# A nanobody against a Bacillaceae FAD-dependent oxidoreductase

The nanobody covers a surface of this Bacillaceae FAD-dependent oxidoreductase where two helices end, beside a lysine-rich loop, a strand and the C-terminal tail. Structures and binding effects alike are computed here, not measured.

Target: MYDVAIIGGGPAGASAALFTSKANKKTILFDHGKSITSKAWVENHYGVDSIKGPELLKKGQEQAEKFGTEIVNDEVMEIKDSGGVYTLTTSESSFNAEHIIFATGMSVKLADQFGLSIKDGIEPRVSKIIETDANGHTDMPKVWAAGTVAGVSVHTIITSGDGAKVAIHVVSELNGKRYVDHDILT

Starting nanobody: QVQLVESGGGLVQAGGSLRLSCGASGTIYRIGNMGWYRQASGKQRELVASINTFGIAYYADSVKGRFTISRDNAKNTVYLQMNSLKPEDTAVYYCKAMDQGEWFNLIYWGQGTQVTVSS

Numbering is sequential along each chain, not by an antibody scheme. Each round makes replacements in the template, the best binder so far.

## Round 1

Asn33Trp, Phe54Tyr and Tyr58Asn come together. Asn33 in CDR1 rests on target Phe67; in CDR2, Phe54 covers the target's Asn24–Lys26 loop and Tyr58 lies against its Glu65 and Lys66. Placed in the template, they shift predicted binding very unfavorably. No reliable pose emerges, so contacts cannot explain the loss.

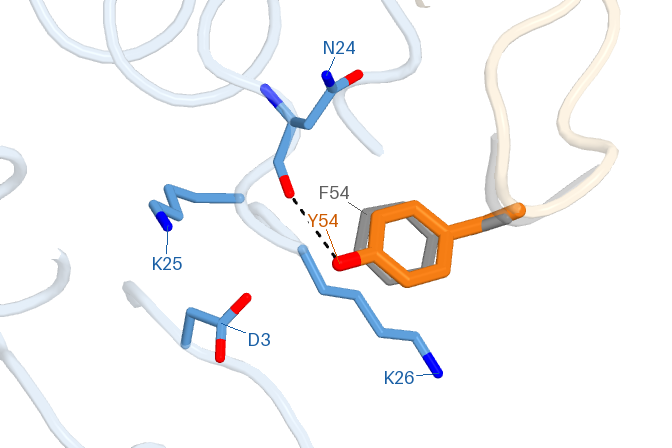
Phe54Tyr near target Asp3, Asn24, Lys25 and Lys26, with the old side chain gray, the new one orange and target residues blue. Throughout, dashed lines are the polar contacts of just the one model drawn; the text follows the consensus of the predictions, so the two can differ.

## Round 2

Phe54Pro removes the ring over the target loop, and Phe104Tyr adds a hydroxyl to a CDR3 ring touching target His182 and Ile184. The pair presumably makes the binder far inferior to the template. Its placement is again uncertain, though proline could both shrink the contact and distort CDR2.

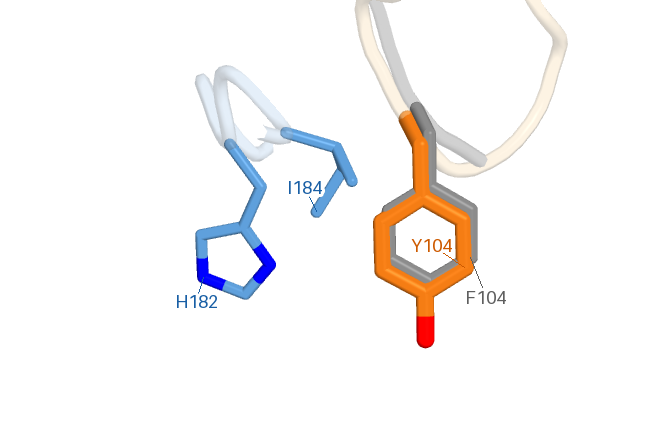
Phe104Tyr beside target His182 and Ile184.

## Round 3

Tyr58Trp enlarges the ring on target Glu65 and Lys66, while Phe104Gly removes the one on His182 and Ile184. This variant is predicted to be the stronger binder and becomes the template. Trp58 now also reaches target Glu62, and Gly104 only grazes His182. The broad indole plausibly covers more of the helix's long side chains, although glycine's flexibility may also contribute.

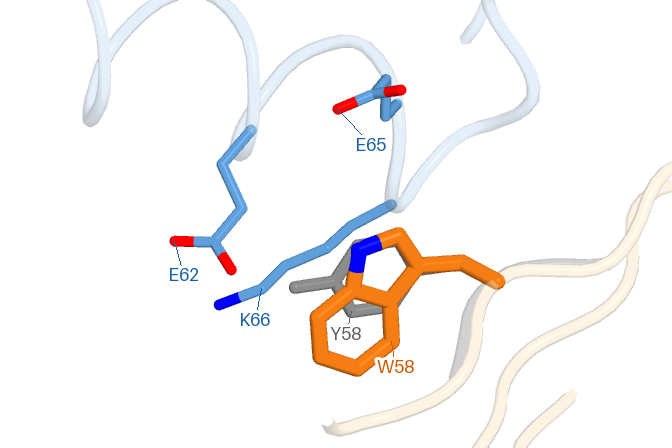
Tyr58Trp with target Glu62, Glu65 and Lys66.

## Round 4

Gly104Asp and Ile107Leu alter CDR3 residues that, in this template, just brush target His182 and Thr186, respectively. In the model, they render the binder no more or less sticky, so the template stays. Asp104 meets target Ile184, and the Leu107 backbone hydrogen-bonds to Thr186. These added tail contacts apparently bring no net gain.

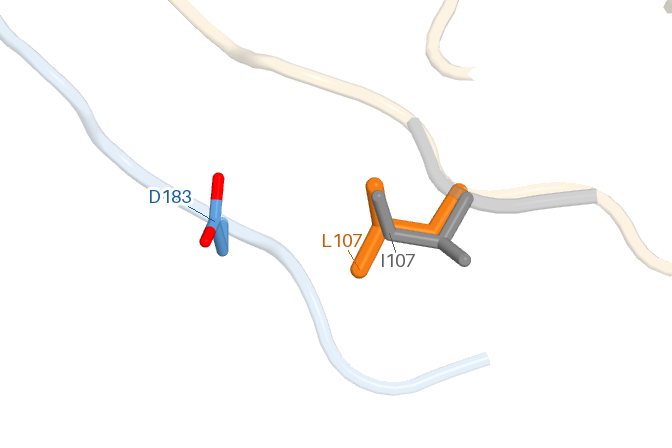
Ile107Leu near target Asp183.

## Round 5

Arg30Tyr in CDR1 and Thr53Ser in CDR2 change residues at the fringe of target Asn24. Gln100Asp changes a CDR3 residue that hydrogen-bonds to Asn24 and the target's Lys22 backbone. The variant performs worse than the template in prediction. Tyr30 leans on Asn24 and Ser53 hydrogen-bonds to it, but Asp100 finds no lasting partner. Aspartate is shorter and cannot donate a hydrogen bond as glutamine does, which may outweigh the gains.

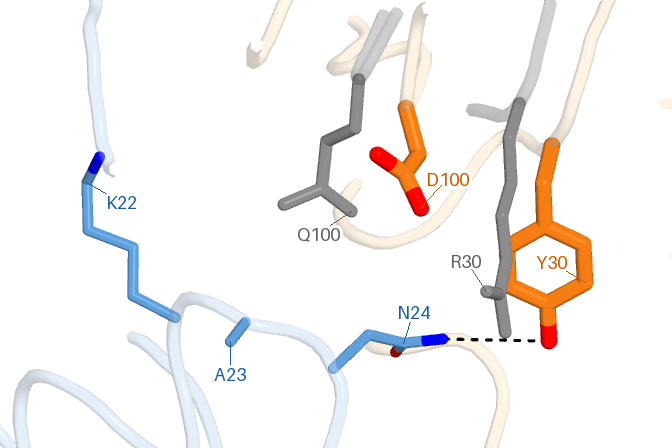
Gln100Asp and Arg30Tyr around target Lys22, Ala23 and Asn24.

## Round 6

Asn33Glu and Phe54Arg introduce charges where the binder meets target Phe67 and the Asn24–Lys26 loop. Per the model, they probably lower affinity sharply. Without a dependable pose I can only speculate, but a carboxylate against a phenyl ring and an arginine beside lysines both look costly.

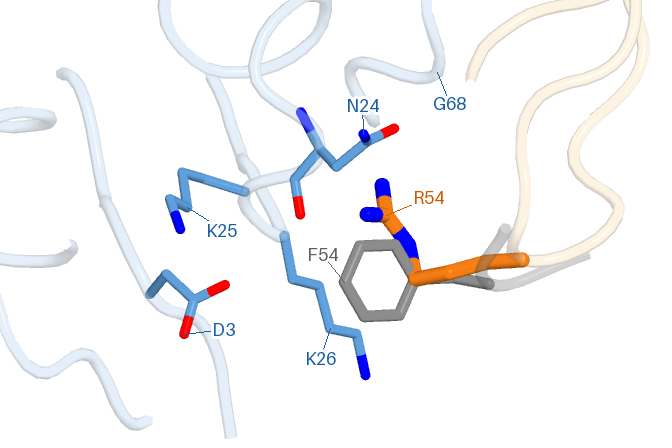
Phe54Arg among target Asp3, Asn24, Lys25, Lys26 and Gly68.

## Round 7

Asn33Ile changes the neighbor of target Phe67, and Met98Leu the CDR3 residue lying along target Lys22. Together they shift predicted binding favorably and are carried forward. Both keep their partners, so the likely gain is in fit: isoleucine offers Phe67 a nonpolar face, and leucine is less floppy than methionine against the lysine's hydrocarbon stem. Their shares cannot be separated.

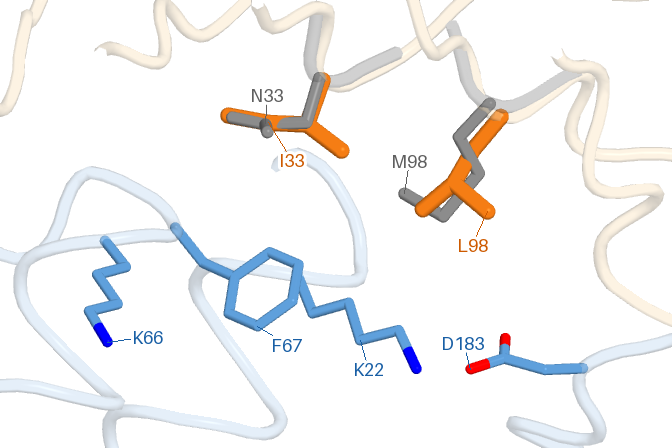
Asn33Ile and Met98Leu with target Lys22, Lys66, Phe67 and Asp183.

## Round 8

Ser50Asn and Asn52Gly fall in CDR2, where Ser50 hydrogen-bonds to the target's Lys66 backbone and Asn52 skims its Phe67 and Gly68. They presumably leave the binder far inferior to the template. Asn50 keeps the hydrogen bond, but Gly52 disengages, and binder Ile56 and Leu98 lose target Glu70 and Lys22, respectively. Such scattered losses suggest that the whole binder sits differently.

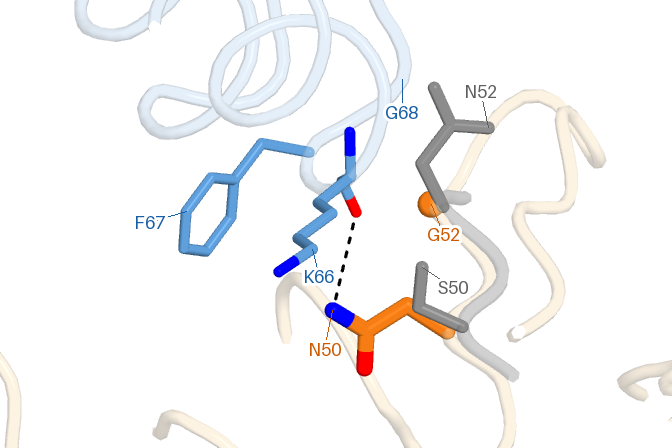
Ser50Asn and Asn52Gly by target Lys66, Phe67 and Gly68.

## Round 9

Ile33Val trims the side chain on target Phe67, and Gly104Leu adds one where glycine grazes target His182. The variant is predicted to bind neither more strongly nor more weakly, and is not kept. Val33 holds Phe67, Leu104 reaches target Ile184, and binder Asn52 settles on target Gly68. Position 33 seems to tolerate a smaller aliphatic residue, while filling 104 again shows no benefit.

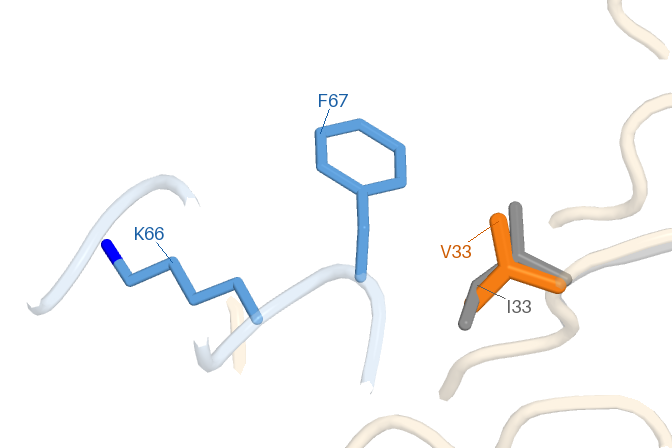
Ile33Val beside target Lys66 and Phe67.

## Round 10

Leu106Ser, Ile107His and Tyr108Leu rework the end of CDR3. Leu106 touches target Ile184 and Thr186, Tyr108 touches Thr186, and Ile107 lies on Asp183 while its backbone hydrogen-bonds to Ile184 and Thr186. The computed result is a stickier binder, which becomes the template.

Ser106 and Leu108 let go of the target, and His107 only brushes Asp183 and Ile184. Elsewhere, binder Asn105 gains packing against target His182, and Asn52 against Gly68. The contacts do not readily explain the improvement; perhaps releasing the tail's tip lets the rest seat better.

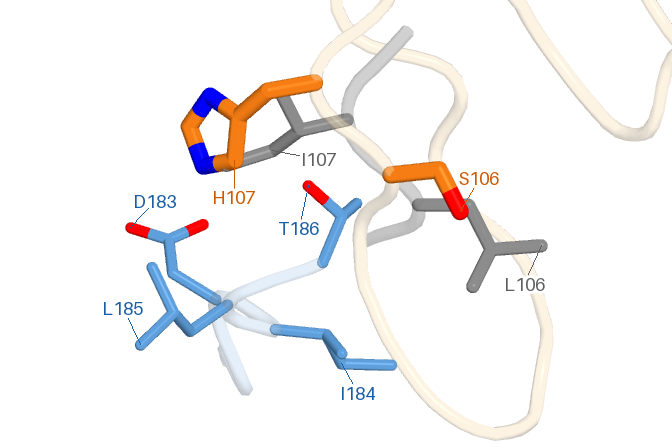
Ile107His and Leu106Ser along target Asp183, Ile184, Leu185 and Thr186.

## Round 11

Ser50Asp replaces the hydroxyl bonded to the target's Lys66 backbone, and Thr53Val makes a marginal neighbor of target Asn24 nonpolar. The variant's predicted binding is worse than the template's. Val53 rests on Asn24, but Asp50 loses the hydrogen bond and binder Asn52 leaves target Gly68. A carboxylate cannot donate to a backbone carbonyl, which probably matters more than the lysine's nearby charge.

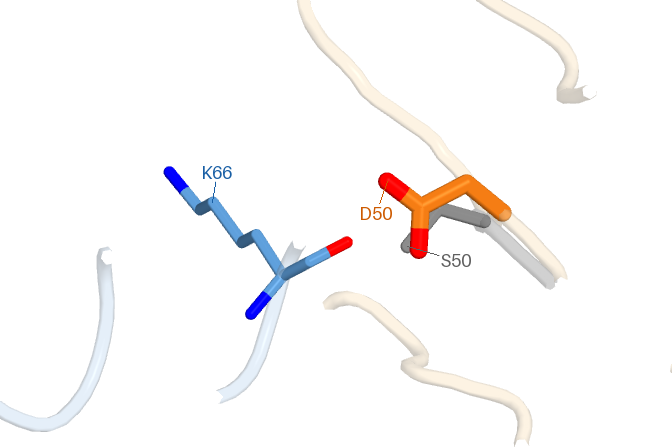
Ser50Asp next to target Lys66.

## Round 12

Arg30Ile, Ile33Leu and Ile56Arg change residues that, respectively, graze target Asn24, rest on Phe67, and cover Gly68 and Glu70. Per the model, they probably do not alter affinity, and the template stands. Ile30 remains peripheral, Leu33 adds target Lys66, and Arg56 keeps its packing while forming a salt bridge with Glu70. An exposed salt bridge may only just repay the water it displaces.

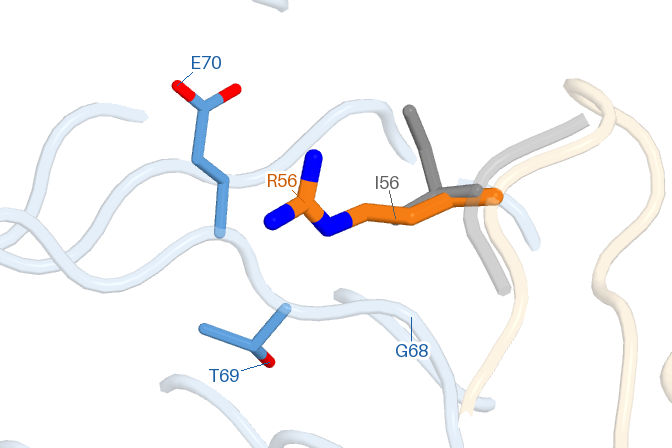
Ile56Arg over target Gly68, Thr69 and Glu70.

## Round 13

Phe54Arg, on the target's Asn24–Lys26 loop, is now paired with Ile56Tyr, on its Gly68 and Glu70. They shift predicted binding strongly for the worse.

Arg54 hydrogen-bonds to the backbone of target Asn24 and Lys25 and lies against Lys25 and Lys26. Tyr56 keeps its predecessor's partners and adds target Thr69, including a bond to its backbone. Binder His107 gains a backbone bond to target Thr186, while Asn52 loses Gly68. The new bonds may not compensate for giving up the phenyl ring and putting positive charge among lysines.

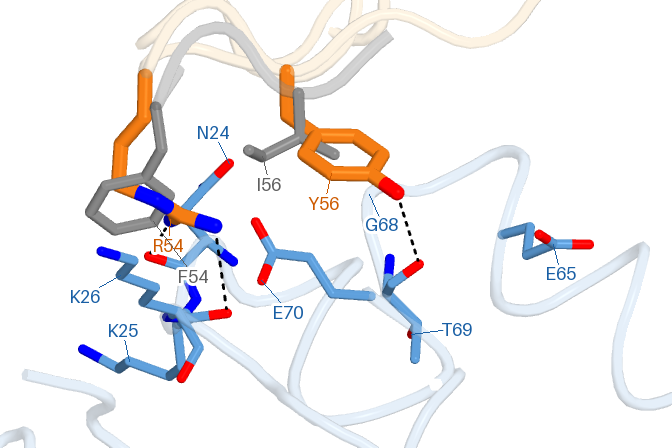
Phe54Arg and Ile56Tyr with target Asn24, Lys25, Lys26, Glu65, Gly68, Thr69 and Glu70.

## Round 14

Ile56Gln and Trp58Gln put amides where the binder covers target Gly68 and Glu70 and the helical Glu62, Glu65 and Lys66. They presumably make it far inferior to the template in binding. Gln56 merely skims Gly68, and Gln58 retains only Glu65. Binder Leu47, Asn52 and Leu98 also lose target Lys66, Gly68 and Lys22, respectively. Broad nonpolar cover here seems to steady the wider interface.

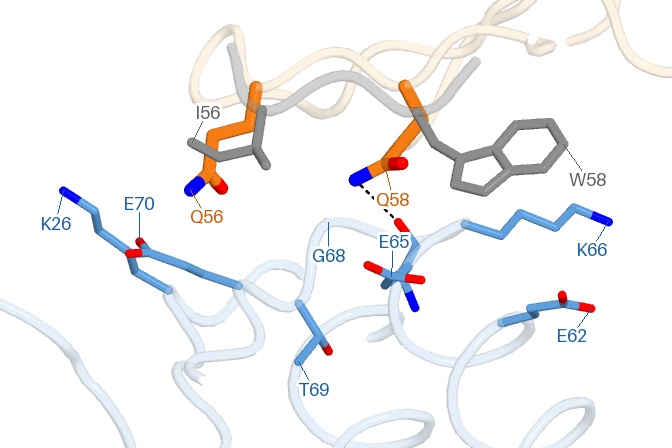
Trp58Gln and Ile56Gln near target Lys26, Glu62, Glu65, Lys66, Gly68, Thr69 and Glu70.

## Round 15

Arg30Pro and Thr53Ile change light contacts with target Asn24, and Phe54Val shrinks the residue spanning Asn24–Lys26. This variant is predicted to be much the weaker binder. Ile53 meets Asn24, but Pro30 and Val54 make no stable contact, and binder Asn52 loses target Gly68. Valine is probably too short to replace the ring, though proline may also disturb CDR1.

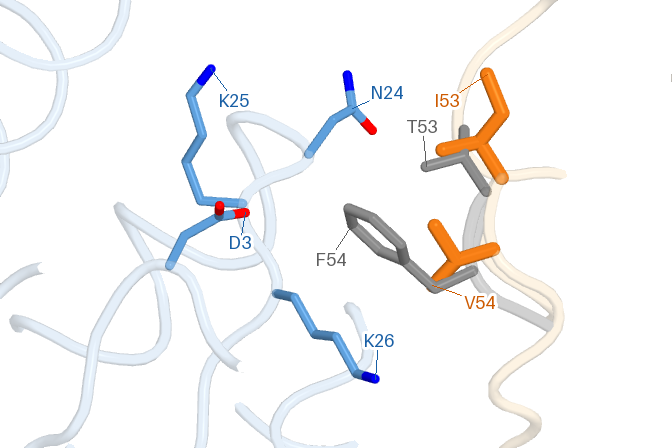
Phe54Val and Thr53Ile by target Asp3, Asn24, Lys25 and Lys26.

## Round 16

Phe54Tyr adds a hydroxyl to the ring on target Asn24–Lys26, and Ile56Gln changes the residue on target Gly68 and Glu70. In the model, they render the binder less sticky. Tyr54 keeps the loop contacts and hydrogen-bonds to target Asp3 and the Asn24 backbone, whereas Gln56 makes only glancing contacts. Lost packing at 56 is a plausible cause, but the hydroxyl may carry its own cost.

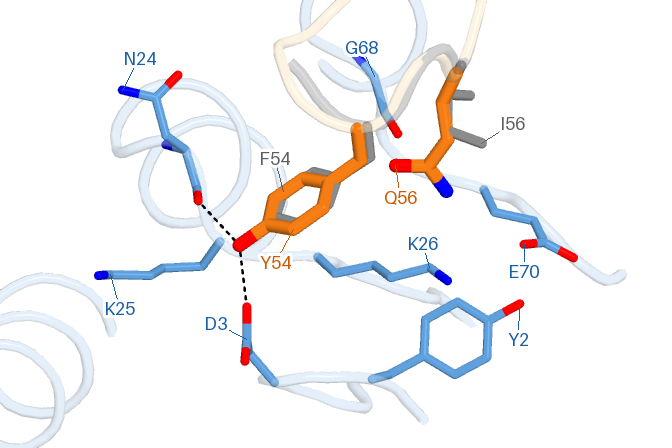
Phe54Tyr and Ile56Gln amid target Tyr2, Asp3, Asn24, Lys25, Lys26, Gly68 and Glu70.

## Round 17

Phe54Met swaps the ring on the target loop for a flexible chain, and Leu98Lys puts a charge where leucine meets target Lys22. The variant performs far worse than the template in prediction. The model cannot place it with confidence, so repulsion between the lysines and loss of the flat ring remain conjectures.

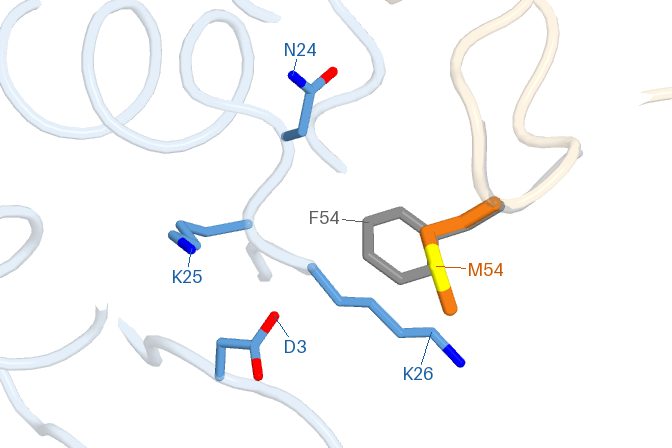
Phe54Met, with the variant laid onto the template's pose, near target Asp3, Asn24, Lys25 and Lys26.

## Round 18

Ser50Gln and Asn52Gln lengthen the residues that hydrogen-bond to the target's Lys66 backbone and rest on its Gly68. Per the model, they probably lower affinity. Gln50 keeps the bond, Gln52 bonds to target Asn24 and the backbone of Ser21 and Phe67, and binder Thr53 closes on Asn24. However, binder Leu47 loses target Lys66 and Trp58 loses Glu62, suggesting that the longer side chains push the binder off the helix.

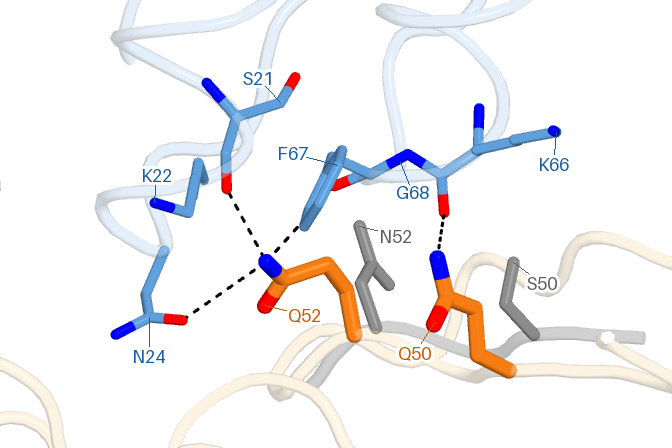
Asn52Gln and Ser50Gln with target Ser21, Lys22, Asn24, Lys66, Phe67 and Gly68.

## What this target wants

The best design is the round 10 template, carrying Asn33Ile, Tyr58Trp, Met98Leu, Phe104Gly, Leu106Ser, Ile107His and Tyr108Leu. It is predicted to bind far better than the start, with a confidently modelled interface.

Final nanobody: QVQLVESGGGLVQAGGSLRLSCGASGTIYRIGIMGWYRQASGKQRELVASINTFGIAWYADSVKGRFTISRDNAKNTVYLQMNSLKPEDTAVYYCKALDQGEWGNSHLWGQGTQVTVSS

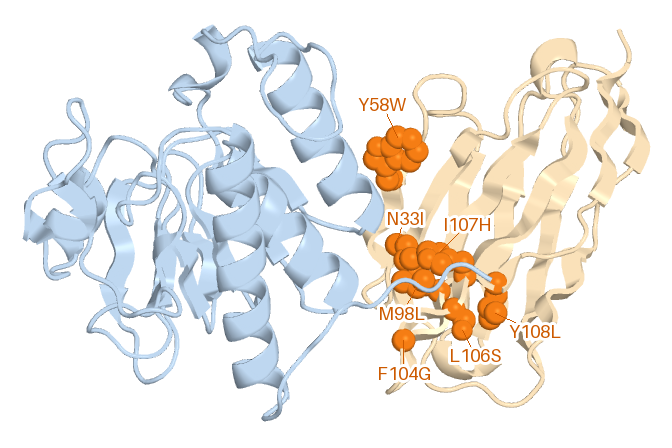
The whole final complex, target pale blue and binder pale orange, with side chains that differ from the start as orange spheres.

Although this surface is rich in charge, the predictions favor covering it with nonpolar side chains. They favor tryptophan at binder position 58 across target Glu62, Glu65 and Lys66, with framework Leu47 also on Lys66; an aliphatic residue at 33 on target Phe67; and leucine at 98 along target Lys22. Phenylalanine at 54 suits the target's Asn24–Lys26 loop: every variant changing it fares worse, though none changes it alone. Position 56 seems to need firm packing on target Gly68 and Glu70, from isoleucine or arginine.

The favored polar contacts are largely to target backbone: binder Ser50 to Lys66, and Gln100 to Lys22 as well as to Asn24. Asn52 rests on target Gly68. Binder Asn105, never varied, hydrogen-bonds to target Asp181 and Asp183 and pairs its backbone with His182 and Ile184, while large hydrophobic residues at 104 and 106 appear dispensable.

Since replacements always came in groups, each preference is an inference. The predictions argue against aspartate at 50 or 100, larger residues at 50, glutamine at 56 or 58, and positive charge at 54 or 98. Nor do they favor extra hydrogen bonds won at the expense of existing packing.